# Substitutions in a nanobody against a UPF0102 protein

The target is the UPF0102 protein SAMN02745691_00012 from Eubacteriales.

Target sequence: MNKRQTGAQFEKITAEFLMEQGYTILEMNYRCRTGEIDIVAKEDGYICFVEVKYRNGTDYGFPAEAIGGRKRLTIFNTARHFLLTHGYQDETPARFDAVLILGKELELIRNAYGGFQG

Starting nanobody, numbered sequentially along the chain: QVQLVESGGGLVQPGGSLRLSCAASGSISDDSIMGWYRQAPGKQRELVAHILDEDSPYYADSVKGRFTISRDNAKNTVYLQMNSLKPEDTAVYYCNEATLILDPDEGRVRITYNSWGQGTQVTVSS

Co-folded model of the target and the binder:
Amino acid sequence: MNKRQTGAQFEKITAEFLMEQGYTILEMNYRCRTGEIDIVAKEDGYICFVEVKYRNGTDYGFPAEAIGGRKRLTIFNTARHFLLTHGYQDETPARFDAVLILGKELELIRNAYGGFQG
Amino acid sequence: QVQLVESGGGLVQPGGSLRLSCAASGSISDDSIMGWYRQAPGKQRELVAHILDEDSPYYADSVKGRFTISRDNAKNTVYLQMNSLKPEDTAVYYCNEATLILDPDEGRVRITYNSWGQGTQVTVSS
Repeated sequence: MNKRQTGAQFEKITAEFLMEQGYTILEMNYRCRTGEIDIVAKEDGYICFVEVKYRNGTDYGFPAEAIGGRKRLTIFNTARHFLLTHGYQDETPARFDAVLILGKELELIRNAYGGFQG
Repeated sequence: QVQLVESGGGLVQPGGSLRLSCAASGSISDDSIMGWYRQAPGKQRELVAHILDEDSPYYADSVKGRFTISRDNAKNTVYLQMNSLKPEDTAVYYCNEATLILDPDEGRVRITYNSWGQGTQVTVSS
């Protein structure tokens, strides 16, 4: 008998939310040796690498740009792996987005890792 | 910057096989993308296959299922096993080392092609 997983439920809700925002979902839970990306999608001509962050209760205080450098590097390396294994070429538009979940509310942040160099 | 030298090309009949090798003059970084490209007369150079690590090959649709890329970092060598060769596979084959960088401020993929080999001719007689 399988229990429902809270993470899996949120990922499904997030994917539906993104599709309402105009995203086309390409892959869920992409994994390679360097890490994992929660959602890979396409929107406005960009290949979008989306991280889903769940925040408990009153713990609002973490802007998306405060994600640590090692986490950013892991995400960038995993995105590189995806692009190479799917044949994307030089000059392909690509972007890193985030969806923040506080309770049942979802917030989309486009280009959440601006200013980070890999 | 490493130097890359291809070998293993030649003349083969349709349906035949060849194995190309690309020897690097020095260590190949674990982060390097190693690739095989080909250029037929009068056409632009096109990607055949590339590989980041042993589990991450990519193949052009025209060769998928027939060609296999592999890399042996201990020997600083990249291989292309070509099976079921067809006349349309006739080309000069080039080995390449490249790096992919994602820059979120630029919003695009940037690929730097660091090194190319001299090429090796593959001819599949009709």

All structures and effects on binding are computed predictions, plausible but never measured.

## 1. Position 105

The first substitution, D to M at position 105 in CDR3, leaves predicted binding about the same. Aspartate hydrogen-bonds to the backbone of target G115, whereas methionine rests against target G114. One modest contact seems to replace another, and the starting sequence remains the working design.

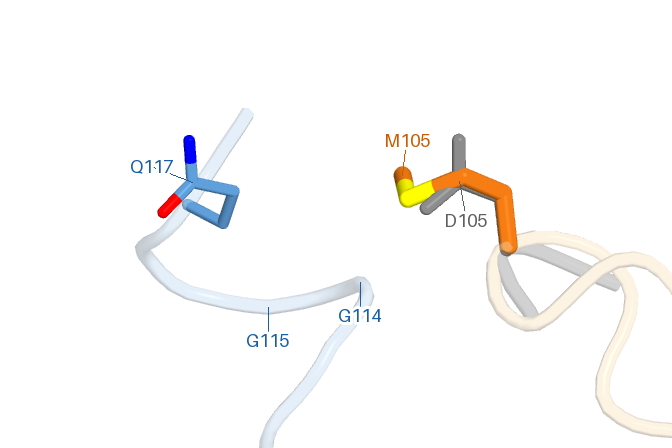
D to M at position 105 near target G114, G115 and Q117, with the old side chain gray, the new one orange and target residues blue. The close-ups each come from a single predicted structure, whose polar contacts are dashed; the description keeps to bonds found in a majority of the models.

## 2. Position 110

With R to Y at position 110 in CDR3, the design ranks worse and is set aside. Arginine only grazes target D90, and the tyrosine variant cannot be placed reliably. Losing a positive charge beside the target's acidic D90 and E91 may be the cost.

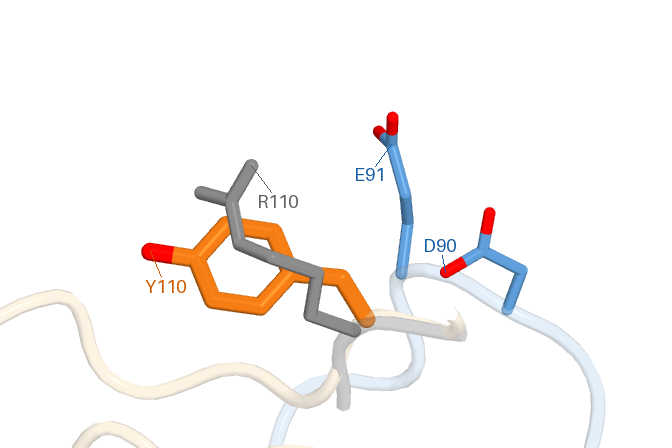
R to Y at position 110, beside target D90 and E91.

## 3. Position 110

R to K at position 110 is predicted to improve binding. Where arginine brushed target D90, lysine forms a salt bridge with target E91, suggesting that the shorter side chain places its charge more usefully. Lysine enters the working design, although binder P104 loses its packing against target Y113 and binder D105 its bond to target G115.

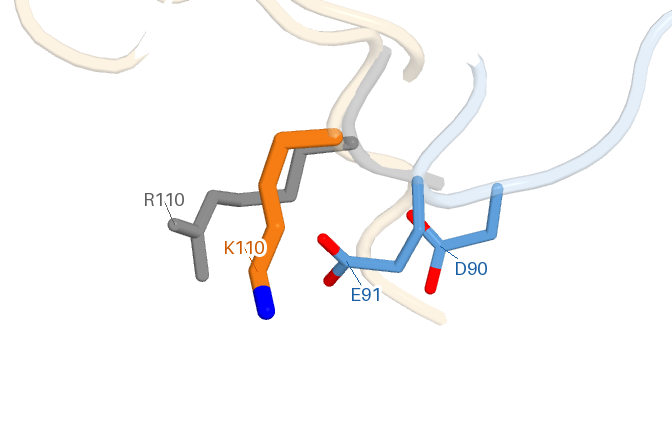
R to K at position 110, beside target D90 and E91.

## 4. Positions 52, 53 and 55

This step alters CDR2 with L to P at position 52, D to G at position 53 and D to K at position 55. The variant ranks far worse and is dropped. In the working design, L52 lies against target H81 and L84, D53 skims target H81, and D55 pairs with target R33.

The variant has no dependable pose. Proline and glycine could reshape the loop, and lysine could repel target R33, but their effects cannot be separated.

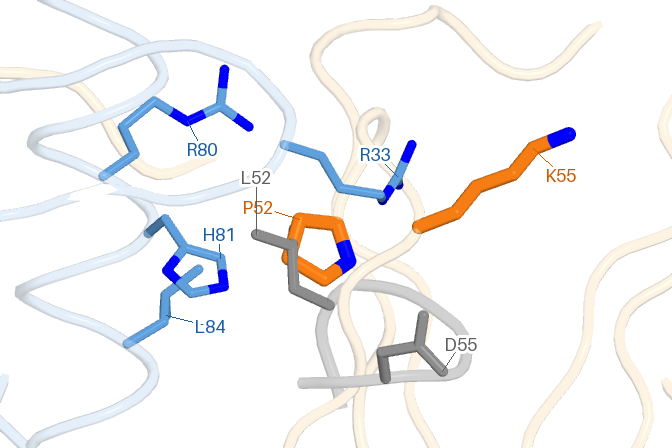
L to P at position 52 and D to K at position 55, with target R33, R80, H81 and L84.

## 5. Positions 50, 104 and 108

H to M at position 50 in CDR2 comes with P to T at position 104 and R to H at position 108 in CDR3. Together they are predicted to impair binding severely, and none is kept. Beforehand, H50 hydrogen-bonds to the backbone of target L84, P104 lightly touches target Q117, and R108 packs and forms a salt bridge with target E91.

The new contacts are uncertain. Methionine cannot donate histidine's hydrogen bond, and a mostly neutral histidine is a poor partner for glutamate, so either loss might contribute.

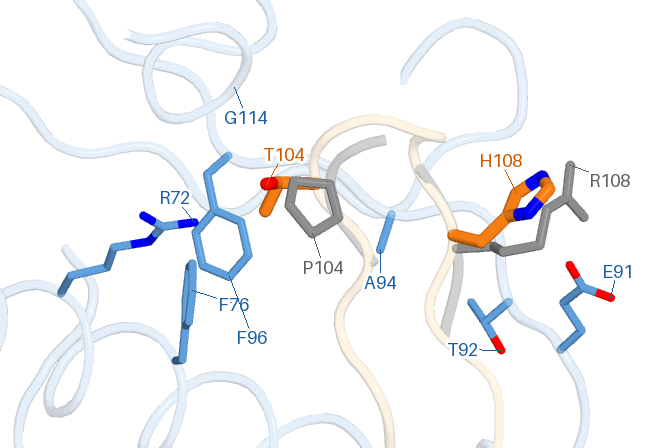
P to T at position 104 and R to H at position 108, with target residues including F76, E91 and F96.

## 6. Positions 33, 100 and 107

The design ranks worse with I to Y at position 33 in CDR1, plus L to T at position 100 and G to M at position 107 in CDR3. Tyrosine preserves the contact with target L84. Threonine reaches only target R80, whereas leucine also covered L83 and L84. Methionine retains the backbone bond to target A94 and adds packing against target Y46, R95 and N111.

Nearby, binder V109 and I111 lose backbone hydrogen bonds to target E91 and D90, respectively. These losses and the thinner cover on the target helix may outweigh the added packing. The working design stays as it is.

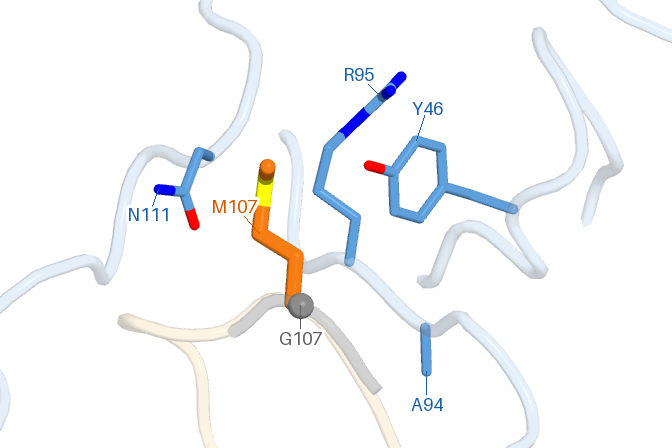
G to M at position 107, among target Y46, A94, R95 and N111.

## 7. Positions 55, 58 and 113

D to H at position 55 and Y to L at position 58 in CDR2 accompany Y to F at position 113 in the binder's CDR3. This combination ranks far worse and is discarded. In the working design, D55 makes a salt bridge with target R33, Y58 lies over target H86 and G87, and binder Y113 has no consistent partner.

No reliable arrangement emerges for the variant. Removing the charge or the broad ring from CDR2 could matter, as could an indirect effect of position 113.

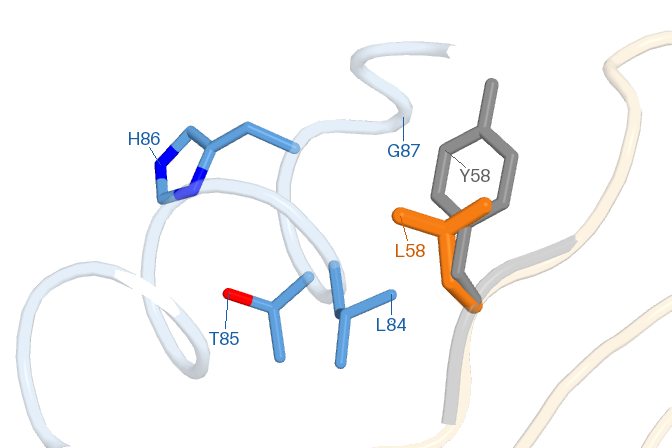
Y to L at position 58, with the variant laid onto the earlier design's pose near target L84, T85, H86 and G87.

## 8. Position 107

G to N at position 107 ranks better and is carried forward. Like glycine, asparagine bonds through its backbone to target A94. Its side chain also packs against target Y46 and R95 and hydrogen-bonds to target N111, while binder P104 regains contact with target Y113.

Glycine apparently leaves usable space empty. Methionine reached the same patch in step 6, but the accompanying substitutions obscure its own effect.

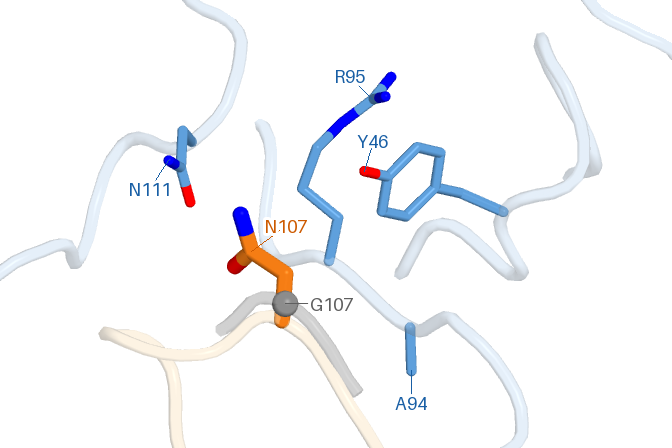
G to N at position 107, among target Y46, A94, R95 and N111.

## 9. Position 109

V to L at position 109 in CDR3 is predicted to impair binding greatly, so valine stays. Valine nestles against target L83 and T92 while its backbone pairs with those of target E91 and T92. The leucine variant yields no trustworthy pose. Although both residues are hydrophobic, valine is smaller and branches next to the backbone, which may suit this strand-like pairing.

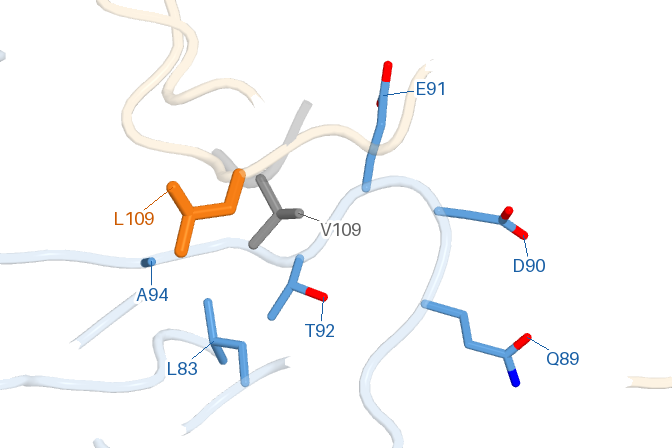
V to L at position 109, with target residues including L83, E91 and T92.

## 10. Position 31

The ranking hardly moves with D to L at position 31 in CDR1. Aspartate packs and forms a salt bridge with target R80, while leucine keeps the packing and hydrogen-bonds to R80 through its backbone. The charge pair therefore looks dispensable, though the working design retains aspartate.

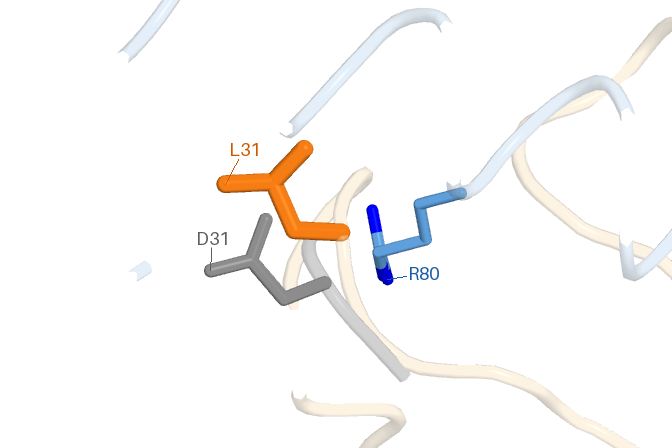
D to L at position 31, beside target R80.

## 11. Positions 33, 54 and 104

This step spans the three loops, with I to V at position 33, E to D at position 54 and P to L at position 104. The set is predicted to improve binding and joins the working design. Valine maintains the packing on target L84. Position 54 trades a glancing contact with target R33 for a hydrogen bond to target H81. Leucine keeps proline's contacts with target F76 and Y113 and extends to F96 and F116.

Elsewhere, binder L52 reaches target T85 and the K110 salt bridge to target E91, evidently variable, reappears. Binder D31 loses its packing and salt bridge with target R80, and D55 its bridge to target R33. Fuller packing in the aromatic pocket is a plausible source of the gain, but no substitution can be credited alone.

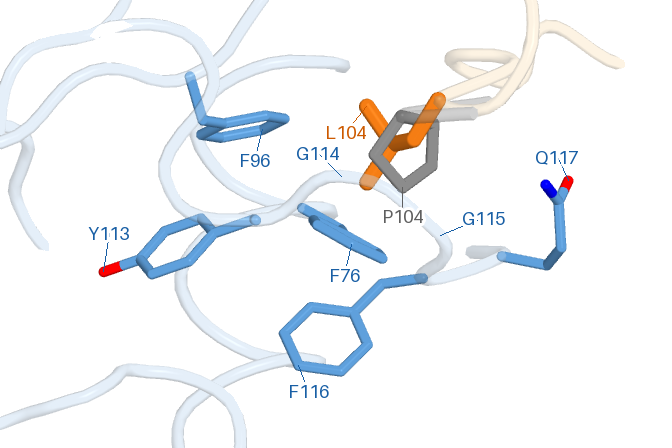
P to L at position 104, with target residues including F76, F96, Y113 and F116.

## 12. Position 104

After L to S at position 104, the design ranks worse. Serine gives up the aromatic packing and hydrogen-bonds to the backbone of target Y113 and F116, while binder D105 recovers its bond to target G115. These polar contacts apparently cannot repay the lost hydrophobic burial, and leucine is retained.

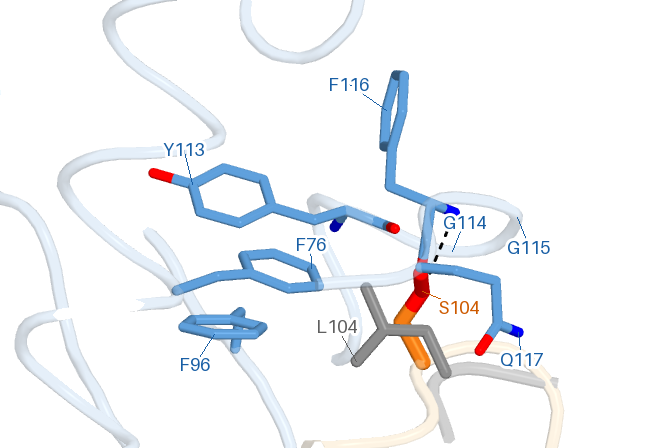
L to S at position 104, with target residues including F76, F96, Y113 and F116.

## 13. Positions 53, 108 and 109

D to A at position 53, R to Y at position 108 and V to N at position 109 together rank far worse and are not adopted. Alanine loses a faint contact with target R33. Tyrosine forfeits the salt bridge to target E91 and merely skims T92, P93 and A94. Asparagine still packs against target L83 and T92, adds packing on E91 and bonds to the backbone of Y88 and T92, but loses valine's backbone pairing with E91.

Binder H50 and L100 gain contact with target Q89. However, the binder loses the N107 packing on target R95, the K110 salt bridge and the I111 backbone bond to target D90. The pattern suggests that CDR3 sits less well along the target.

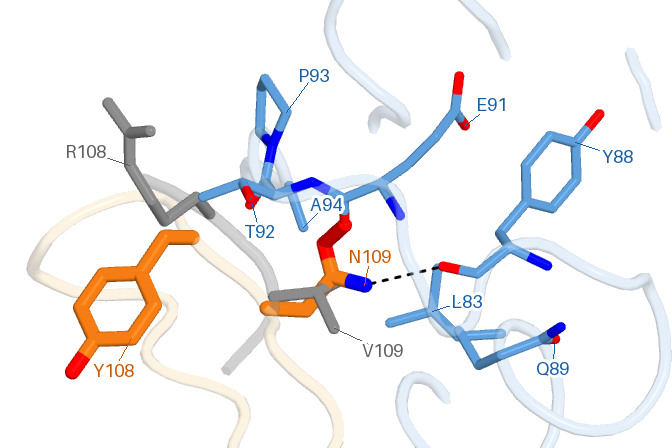
V to N at position 109 and R to Y at position 108, with target residues including L83, Y88, E91 and T92.

## 14. Position 108

On its own, R to L at position 108 is predicted to impair binding. Leucine lies against target E91 and P93 but cannot reproduce arginine's salt bridge to E91, and binder N107 slips off target R95. Packing alone seems an inadequate replacement for the charge, and arginine remains.

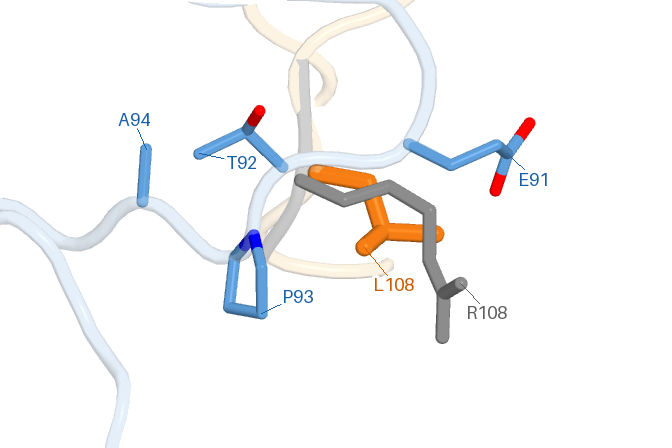
R to L at position 108, beside target E91, T92, P93 and A94.

## 15. Position 57

P to I at position 57 in CDR2 makes little difference to predicted binding. Both residues only graze target T85, consistent with a peripheral position. Binder D105 loses its hydrogen bond to target Q117 without evident cost. The working design keeps proline.

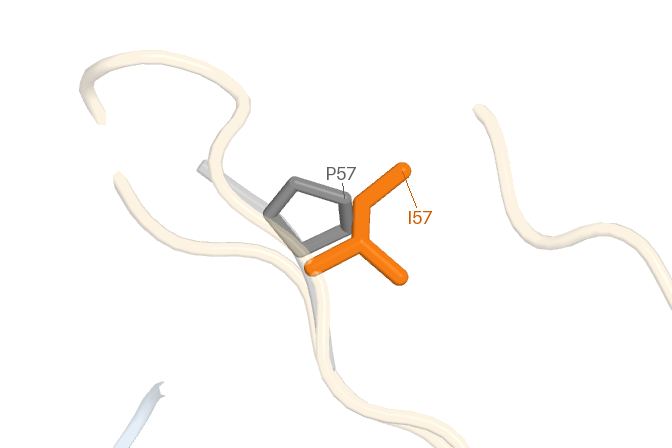
P to I at position 57, with no target residue close enough to be drawn.

## 16. Position 111

With I to V at position 111 in CDR3, the design ranks about the same, and isoleucine stays. Either residue packs against target D90 and bonds to it through the backbone, so the extra methyl group seems to add little. Binder L104 loses contact with target Y113 in the variant.

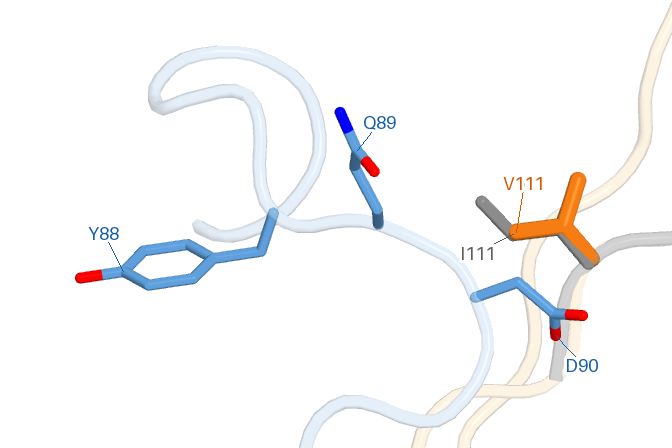
I to V at position 111, near target Y88, Q89 and D90.

## The resulting design

The best design is the one from step 11, which ranks far better than the start and has a confidently predicted interface. Its new residues are V33, D54, L104, N107 and K110.

Final sequence: QVQLVESGGGLVQPGGSLRLSCAASGSISDDSVMGWYRQAPGKQRELVAHILDDDSPYYADSVKGRFTISRDNAKNTVYLQMNSLKPEDTAVYYCNEATLILDLDENRVKITYNSWGQGTQVTVSS

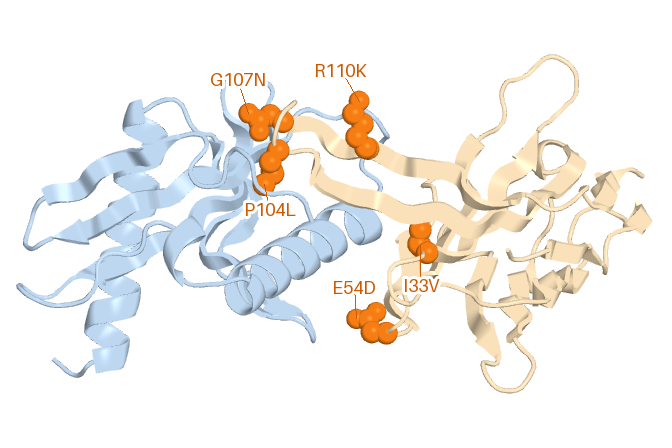
The whole final complex, with the target pale blue, the binder pale orange and side chains that differ from the start as orange spheres.

## What this target wants from a binder

The predictions favor a CDR3 that runs along target D90 to A94, secured by backbone hydrogen bonds from binder positions 107, 109 and 111. Asparagine suits 107, compact valine suits 109, and either isoleucine or valine serves at 111. Positive charges facing target E91 are favored, with arginine at 108 and lysine at 110.

Hydrophobic side chains carry much of the remaining modelled interface. Binder L104 fills the pocket of target F76, F96, Y113 and F116, with binder L102 alongside. Binder V33, L52 and L100 cover the helix around target L84, supported by hydrogen bonds from H50, D54 and S56 and by the ring of Y58, although none of these is tested alone.

The predictions disfavor serine at 104, leucine at 108 or 109, tyrosine at 110, and the combined substitutions that remove established CDR2 contacts. Binder positions 31, 57 and 105 tolerate the alternatives tried, with no predicted gain.